# Side-chain changes in a minibinder against a Bacteroidota lipocalin family protein

The surface that the binder covers on this lipocalin family protein from Bacteroidota combines a hydrophobic, largely aromatic loop patch with acidic residues on nearby strands and loops. The binder is a helical protein of 63 residues.

Target sequence: MKNLLLIAAFFTLVLSSCRQQNALNISDYVDHWEISTTFKTYNNSTIKIDSIENEYKITDGYNQVLIVTTEKNPVFKQGKELTDLYSTKSLLIELDTLDNSITAETPSHSRLFRQLIAFSPDYGITPLDKGEKITFIRKDKNIWIVESDIYDFTFNGQLDFSTDQSWTNTINNY

Starting binder sequence: SSEDEREARIRRFKKQAKAVNKFYVWRAQGISSEESISRALALVDEEDRAYVKRILEQILAAQ

Folding the sequences together gives this model.
Amino acid sequence: MKNLLLIAAFFTLVLSSCRQQNALNISDYVDHWEISTTFKTYNNSTIKIDSIENEYKITDGYNQVLIVTTEKNPVFKQGKELTDLYSTKSLLIELDTLDNSITAETPSHSRLFRQLIAFSPDYGITPLDKGEKITFIRKDKNIWIVESDIYDFTFNGQLDFSTDQSWTNTINNY
Amino acid sequence: SSEDEREARIRRFKKQAKAVNKFYVWRAQGISSEESISRALALVDEEDRAYVKRILEQILAAQ
Repeated sequence: MKNLLLIAAFFTLVLSSCRQQNALNISDYVDHWEISTTFKTYNNSTIKIDSIENEYKITDGYNQVLIVTTEKNPVFKQGKELTDLYSTKSLLIELDTLDNSITAETPSHSRLFRQLIAFSPDYGITPLDKGEKITFIRKDKNIWIVESDIYDFTFNGQLDFSTDQSWTNTINNY
Repeated sequence: SSEDEREARIRRFKKQAKAVNKFYVWRAQGISSEESISRALALVDEEDRAYVKRILEQILAAQ
């Protein structure tokens, strides 16, 4: 009894020390972050999700698809490099033609997902939570007004799905 | 070009992240650590295998 309690205490202390030894001071390596956000629109499409492989494809369908991808790329200080700091987060949005106003809180025919690609146990594709602040309001057959205040996805504007489009905005975050 | 090199590194990173995720899945299914590492390394480019192996061994050591 007493020896088992002592062994458990020793394991706990050792694990804490190992975590401290593996800690890195990122500010010693990274000068700034280059953050690129790419918006891709697809008409007459649908999102096929493979929940086992945590992958998606855009295929022919009846809906309008928006993919918003934010890539965080470290720009290292001279002579410094860490290779596992890259990350990619995406919104995977399928807007159904039966919907005219969509939020994450209301039931709809539209589908809203997020994807994380990182060295993380949170890697993968999951639906957006009901508390996520994002709205789509349909103005025309191919025109939506979007407002997003999701933590890593703050944007607003008009989306035109009449043609498939792709554009990228890049900022430097010091 | 430096942009082509960046895109290639990002593509390699995506393969590496997938391999690490599959490692977590196989370990949860009861596959041994040695077999799970072996399977994960087969999913990445040969030049990245030493790096990914080191990452997976660090994950095991932290458990």

Initially, binder helix 1 lies across target Y86, I117, A118, F119 and Y123 and forms salt bridges with target E34, E53 and E55. Helix 3 contributes Y51, beside target T83. All structures and outcomes here come from computation, and none from measurement. Each candidate is made from, and compared with, the best design so far, called the reference. Changes always refer to binder residues.

## Helix 1 across the aromatic patch

The first candidate carries K14→Y, replacing a lysine that rests against target I117. The calculation strongly favors it, and it becomes the reference. Y14 keeps that contact and both packs against and hydrogen-bonds to target T88, suggesting that a ring covers this strand surface better. The pose shifts, with binder R6 gaining a hydrogen bond to target T38 and binder F13 leaving target A118.

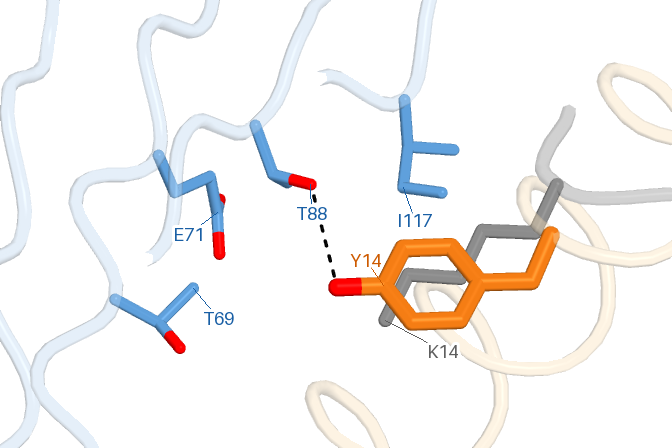
K14→Y, with the old side chain in gray, the new one in orange, and target T69, E71, T88 and I117 in blue. Only one of the repeated predictions is pictured each time, with dashes for its possible hydrogen bonds; some don't hold up in repeat predictions, and the text doesn't count them.

A17→Q alters an alanine that sits against target F119 and Y123. This candidate is strongly disfavored. No reliable binding arrangement is predicted, possibly because glutamine cannot fit where the helix approaches the target so closely.

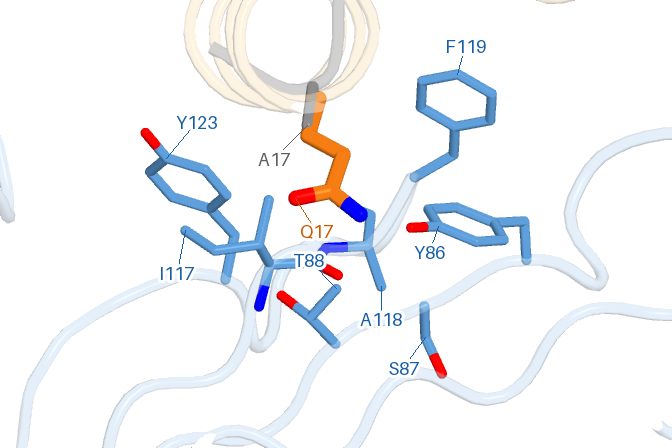
A17→Q overlaid on the reference pose, near target I117, A118, F119 and Y123.

The next candidate combines E3→V, F13→M and N21→F. Binder E3 has no steady partner, F13 touches target Y86, S87, I117 and F119, and binder N21 touches target Y123. The calculation strongly disfavors the set and cannot place the binder with confidence. Loss of the F13 ring is a plausible cause, but the three effects cannot be separated.

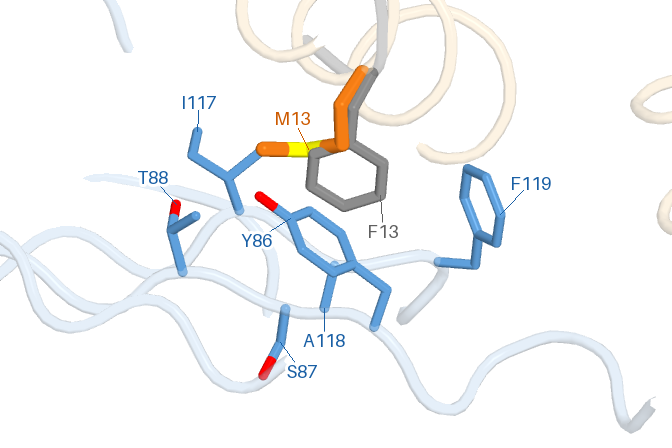
F13→M overlaid on the reference pose, near target Y86, S87, I117 and F119.

I10→R replaces an isoleucine that only grazes target E71 and Y86. Strongly favored, this candidate becomes the reference. R10 forms a salt bridge with target E71, which probably suits that acidic spot better than a hydrocarbon does. The pose shifts again: binder R9 meets target Y86, and binder F13 adds target T83 and A118. Binder R6 loses its links to target T38 and E71, and binder Y14 its hydrogen bond to target T88.

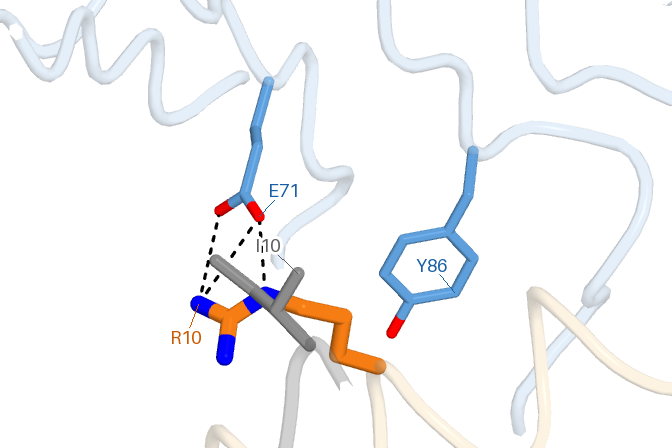
I10→R beside target E71 and Y86.

## The surroundings of target F119 and Y86

In helix 3, I55→K changes a residue that leans on target F119. The calculation is essentially indifferent, and the reference stands. K55 retains the contact and adds a salt bridge to target D84, a gain perhaps offset by the cost of partly burying charges.

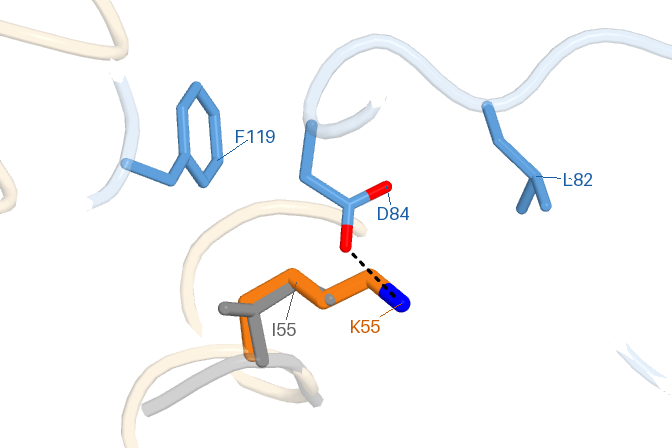
I55→K with target L82, D84 and F119.

Q16→E places a charge where glutamine contacts target T83 and F119. The change is disfavored. Glutamate touches the same residues, so contacts alone do not explain this; a carboxylate may be poorly suited to an aromatic neighbor on an already acidic surface.

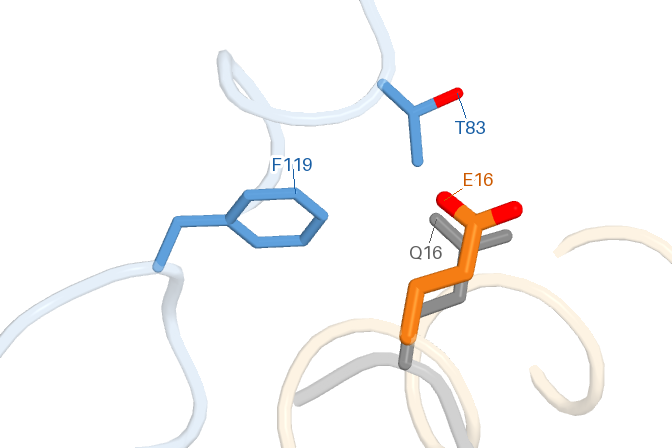
Q16→E with target T83 and F119.

V20→M lengthens another side chain lying against target F119. The calculation disfavors it. M20 keeps that contact and reaches target F11, but binder Y24 and Y51 lose touch with target S120 and L82, respectively. The extra length may push these neighbors out of position.

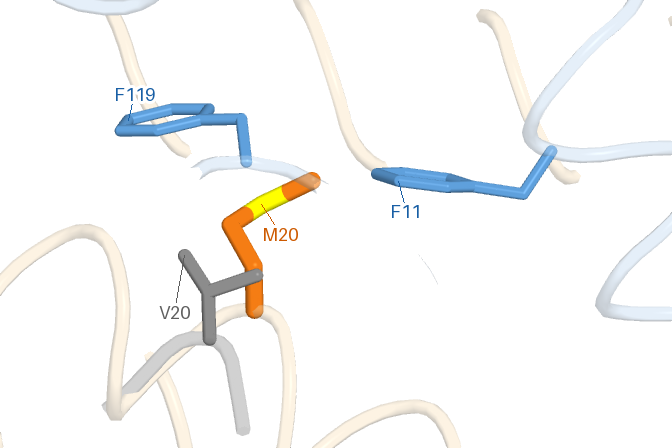
V20→M with target F11 and F119.

N21→H exchanges the asparagine next to target Y123 for histidine. The candidate is neither favored nor disfavored, and it is set aside. H21 stays against Y123 and adds a hydrogen bond to target N54, which may merely replace bonds to water.

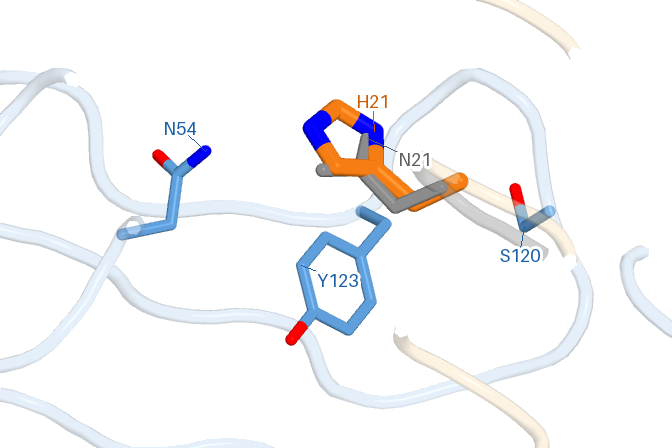
N21→H with target N54, S120 and Y123.

R9→M removes the charge from a residue resting on target Y86. The outcome is level with the reference, which is kept. M9 touches target E81 as well as Y86, suggesting that either long, flexible side chain can provide this packing.

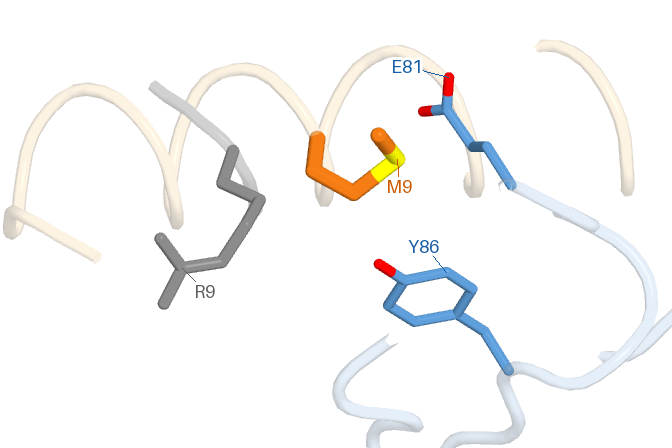
R9→M with target E81 and Y86.

Q16→F substitutes an aromatic ring for the glutamine at target T83 and F119. It is strongly disfavored by the calculation. Both contacts persist, but binder Y24 leaves target S120, and binder Y51 loses its packing with target L82 and its hydrogen bond to the target T83 backbone. The rigid ring probably crowds the interface.

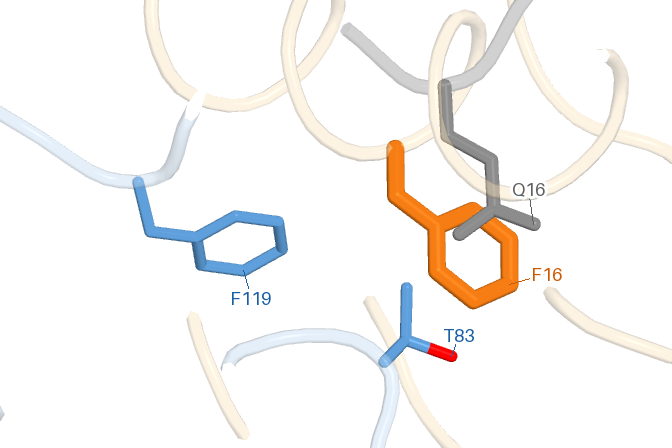
Q16→F with target T83 and F119.

Q16→L puts leucine against the same two target residues. Here the calculation shows no clear preference, so glutamine stays. L16 keeps both contacts and binder R12 gains a hydrogen bond to target T83, while binder R9 and Y51 part from target Y86 and L82, respectively. Position 16 appears to suit a neutral side chain of moderate size, polar or not.

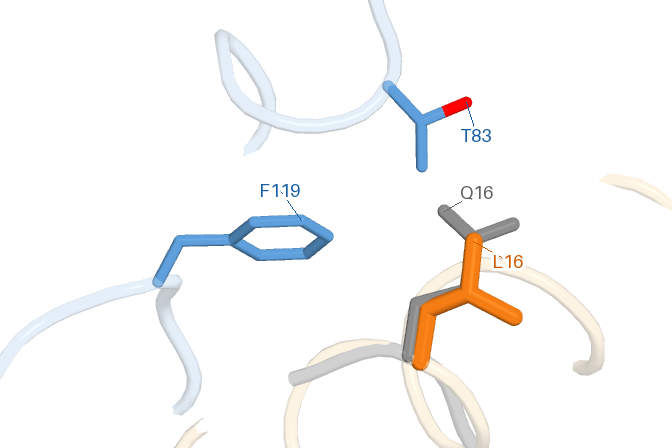
Q16→L with target T83 and F119.

## Binder positions 17 and 51

One candidate joins R9→W, A17→L and Y51→S. In the reference, binder R9 touches target Y86, and binder A17 touches target A118, F119 and Y123. Binder Y51 packs against target L82 and T83 and hydrogen-bonds to target T83 and D84. The combination is strongly disfavored, and no dependable pose emerges. Crowding at position 17 and loss of the tyrosine could both contribute.

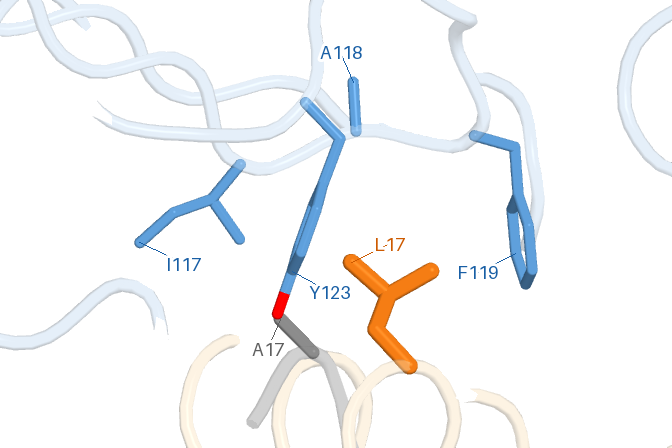
A17→L with target I117, A118, F119 and Y123.

A17→W alone puts an indole in place of the methyl group facing target A118, F119 and Y123. The calculation strongly disfavors it and finds no convincing placement for the binder. There is probably no room for the rings.

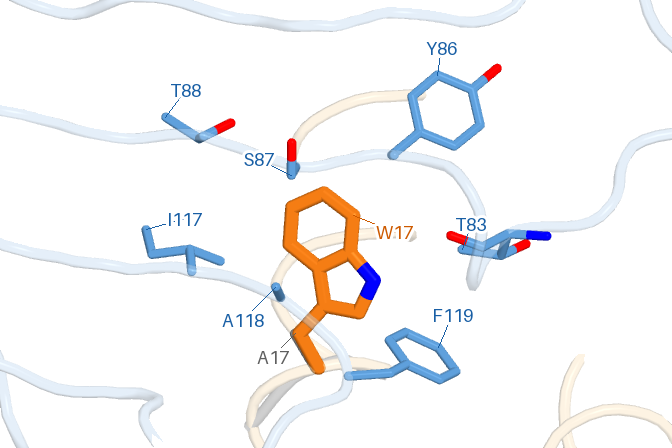
A17→W overlaid on the reference pose, near target Y86, I117, A118 and F119.

A17→V adds just two methyl groups at the same contact. This too is strongly disfavored, with the binding geometry left uncertain. Together with glutamine and tryptophan, valine points to a tight size limit, although its weaker helix preference may also matter.

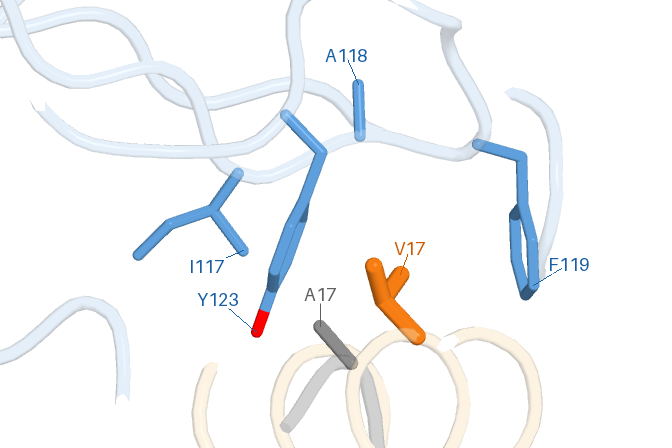
A17→V with target I117, A118, F119 and Y123.

Y51→F removes the hydroxyl from the tyrosine that hydrogen-bonds to the backbone of target T83 and D84 and to the D84 side chain. The calculation disfavors this by a wide margin. F51 packs against target T83, D84 and F119, but the hydrogen bonds and the contact with target L82 are gone. The hydroxyl therefore seems to anchor helix 3 in a way that the ring alone cannot.

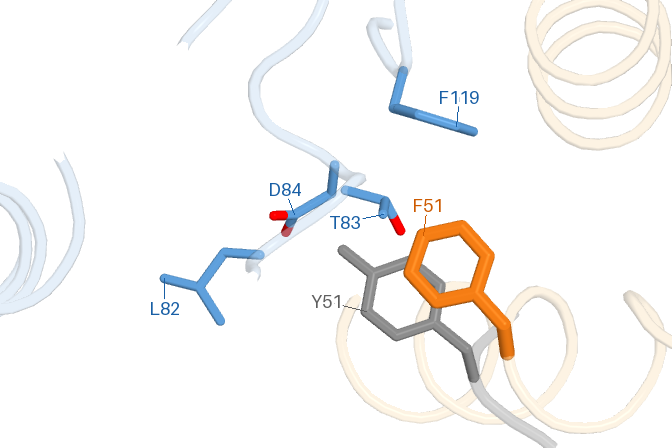
Y51→F with target L82, T83, D84 and F119.

## The rim at target N54, D84 and P121

N21→H, V52→M and I55→K are introduced together. Binder N21 touches target Y123, binder V52 has no consistent contact, and binder I55 touches target F119. The calculation rates the candidate about equal to the reference, which remains in place. H21 bonds to target N54, M52 reaches target F119, and K55 pairs with target D84 but leaves F119. One hydrophobic contact may simply substitute for another.

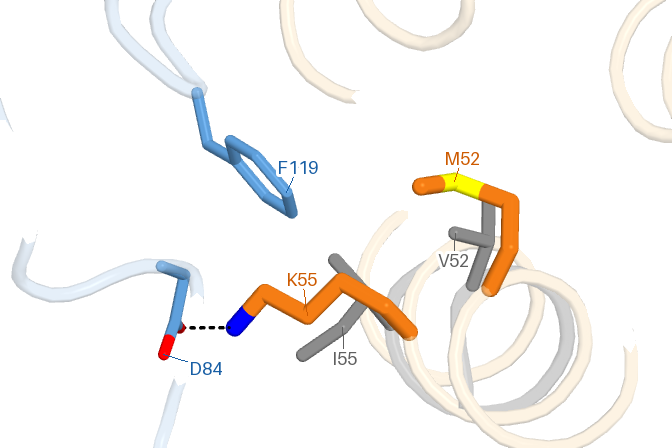
I55→K and V52→M with target D84 and F119.

Another candidate combines N21→H and I55→K, at target Y123 and F119, with Y24→R, which replaces a tyrosine lying on target S120 and P121. It is favored by the calculation, and all three changes are kept. R24 hydrogen-bonds to the target F119 backbone while still touching target P121. H21 bonds to target N54, and K55 pairs with target D84 while retaining F119. Because the other two changes are neutral in earlier candidates, R24 may supply the difference, but it is never tested alone and the benefit could require the combination.

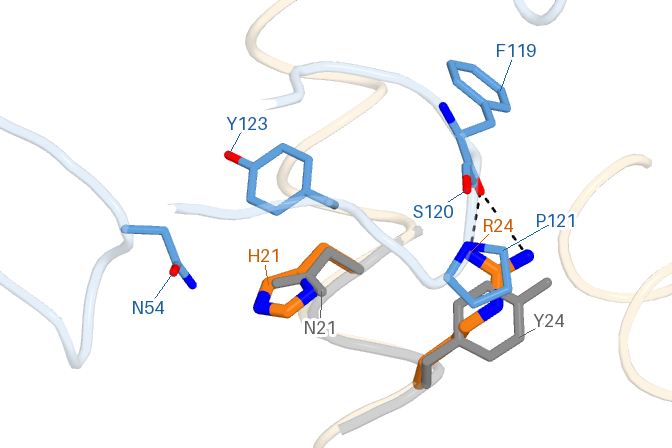
Y24→R and N21→H with target N54, F119, S120, P121 and Y123.

## The whole interface

This last candidate is the best overall. It carries I10→R, K14→Y, N21→H, Y24→R and I55→K, is strongly favored over the starting design, and has a confidently predicted interface.

Final binder sequence: SSEDEREARRRRFYKQAKAVHKFRVWRAQGISSEESISRALALVDEEDRAYVKRKLEQILAAQ

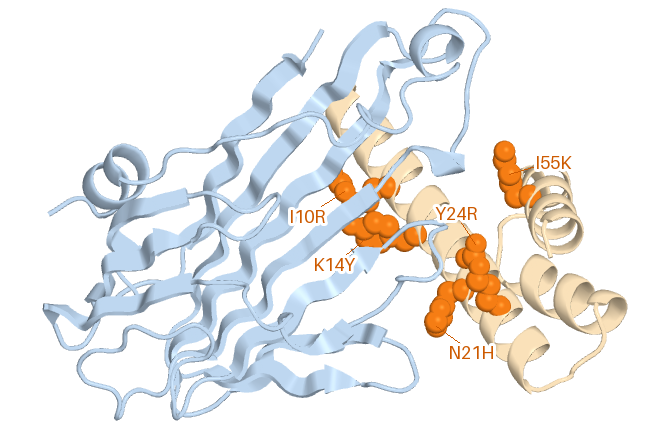
The final complex, with the target in pale blue, the binder in pale orange, and side chains that differ from the start as orange spheres.

The predictions favor a helix seated closely on the patch around target F119. Binder F13 spreads across that patch, and tyrosine at position 14 covers target T88 and I117. Alanine is preferred at binder position 17, valine over methionine at 20, and a medium-sized neutral residue such as glutamine or leucine at 16. On helix 3, position 51 calls for tyrosine, with its hydroxyl directed at target T83 and D84.

Around this center, the favored design meets the target's acids with basic side chains. Arginine at binder position 10, facing target E71, has the clearest support, while the salt bridges of binder R6, K18 and K22 are modelled but untested. Binder H21, R24 and K55 are favored as a group, although an added polar contact does not by itself ensure better predicted binding. The predictions argue against enlarging binder position 17, placing an acid or a bulky ring at 16, lengthening 20, or removing the hydroxyl at 51.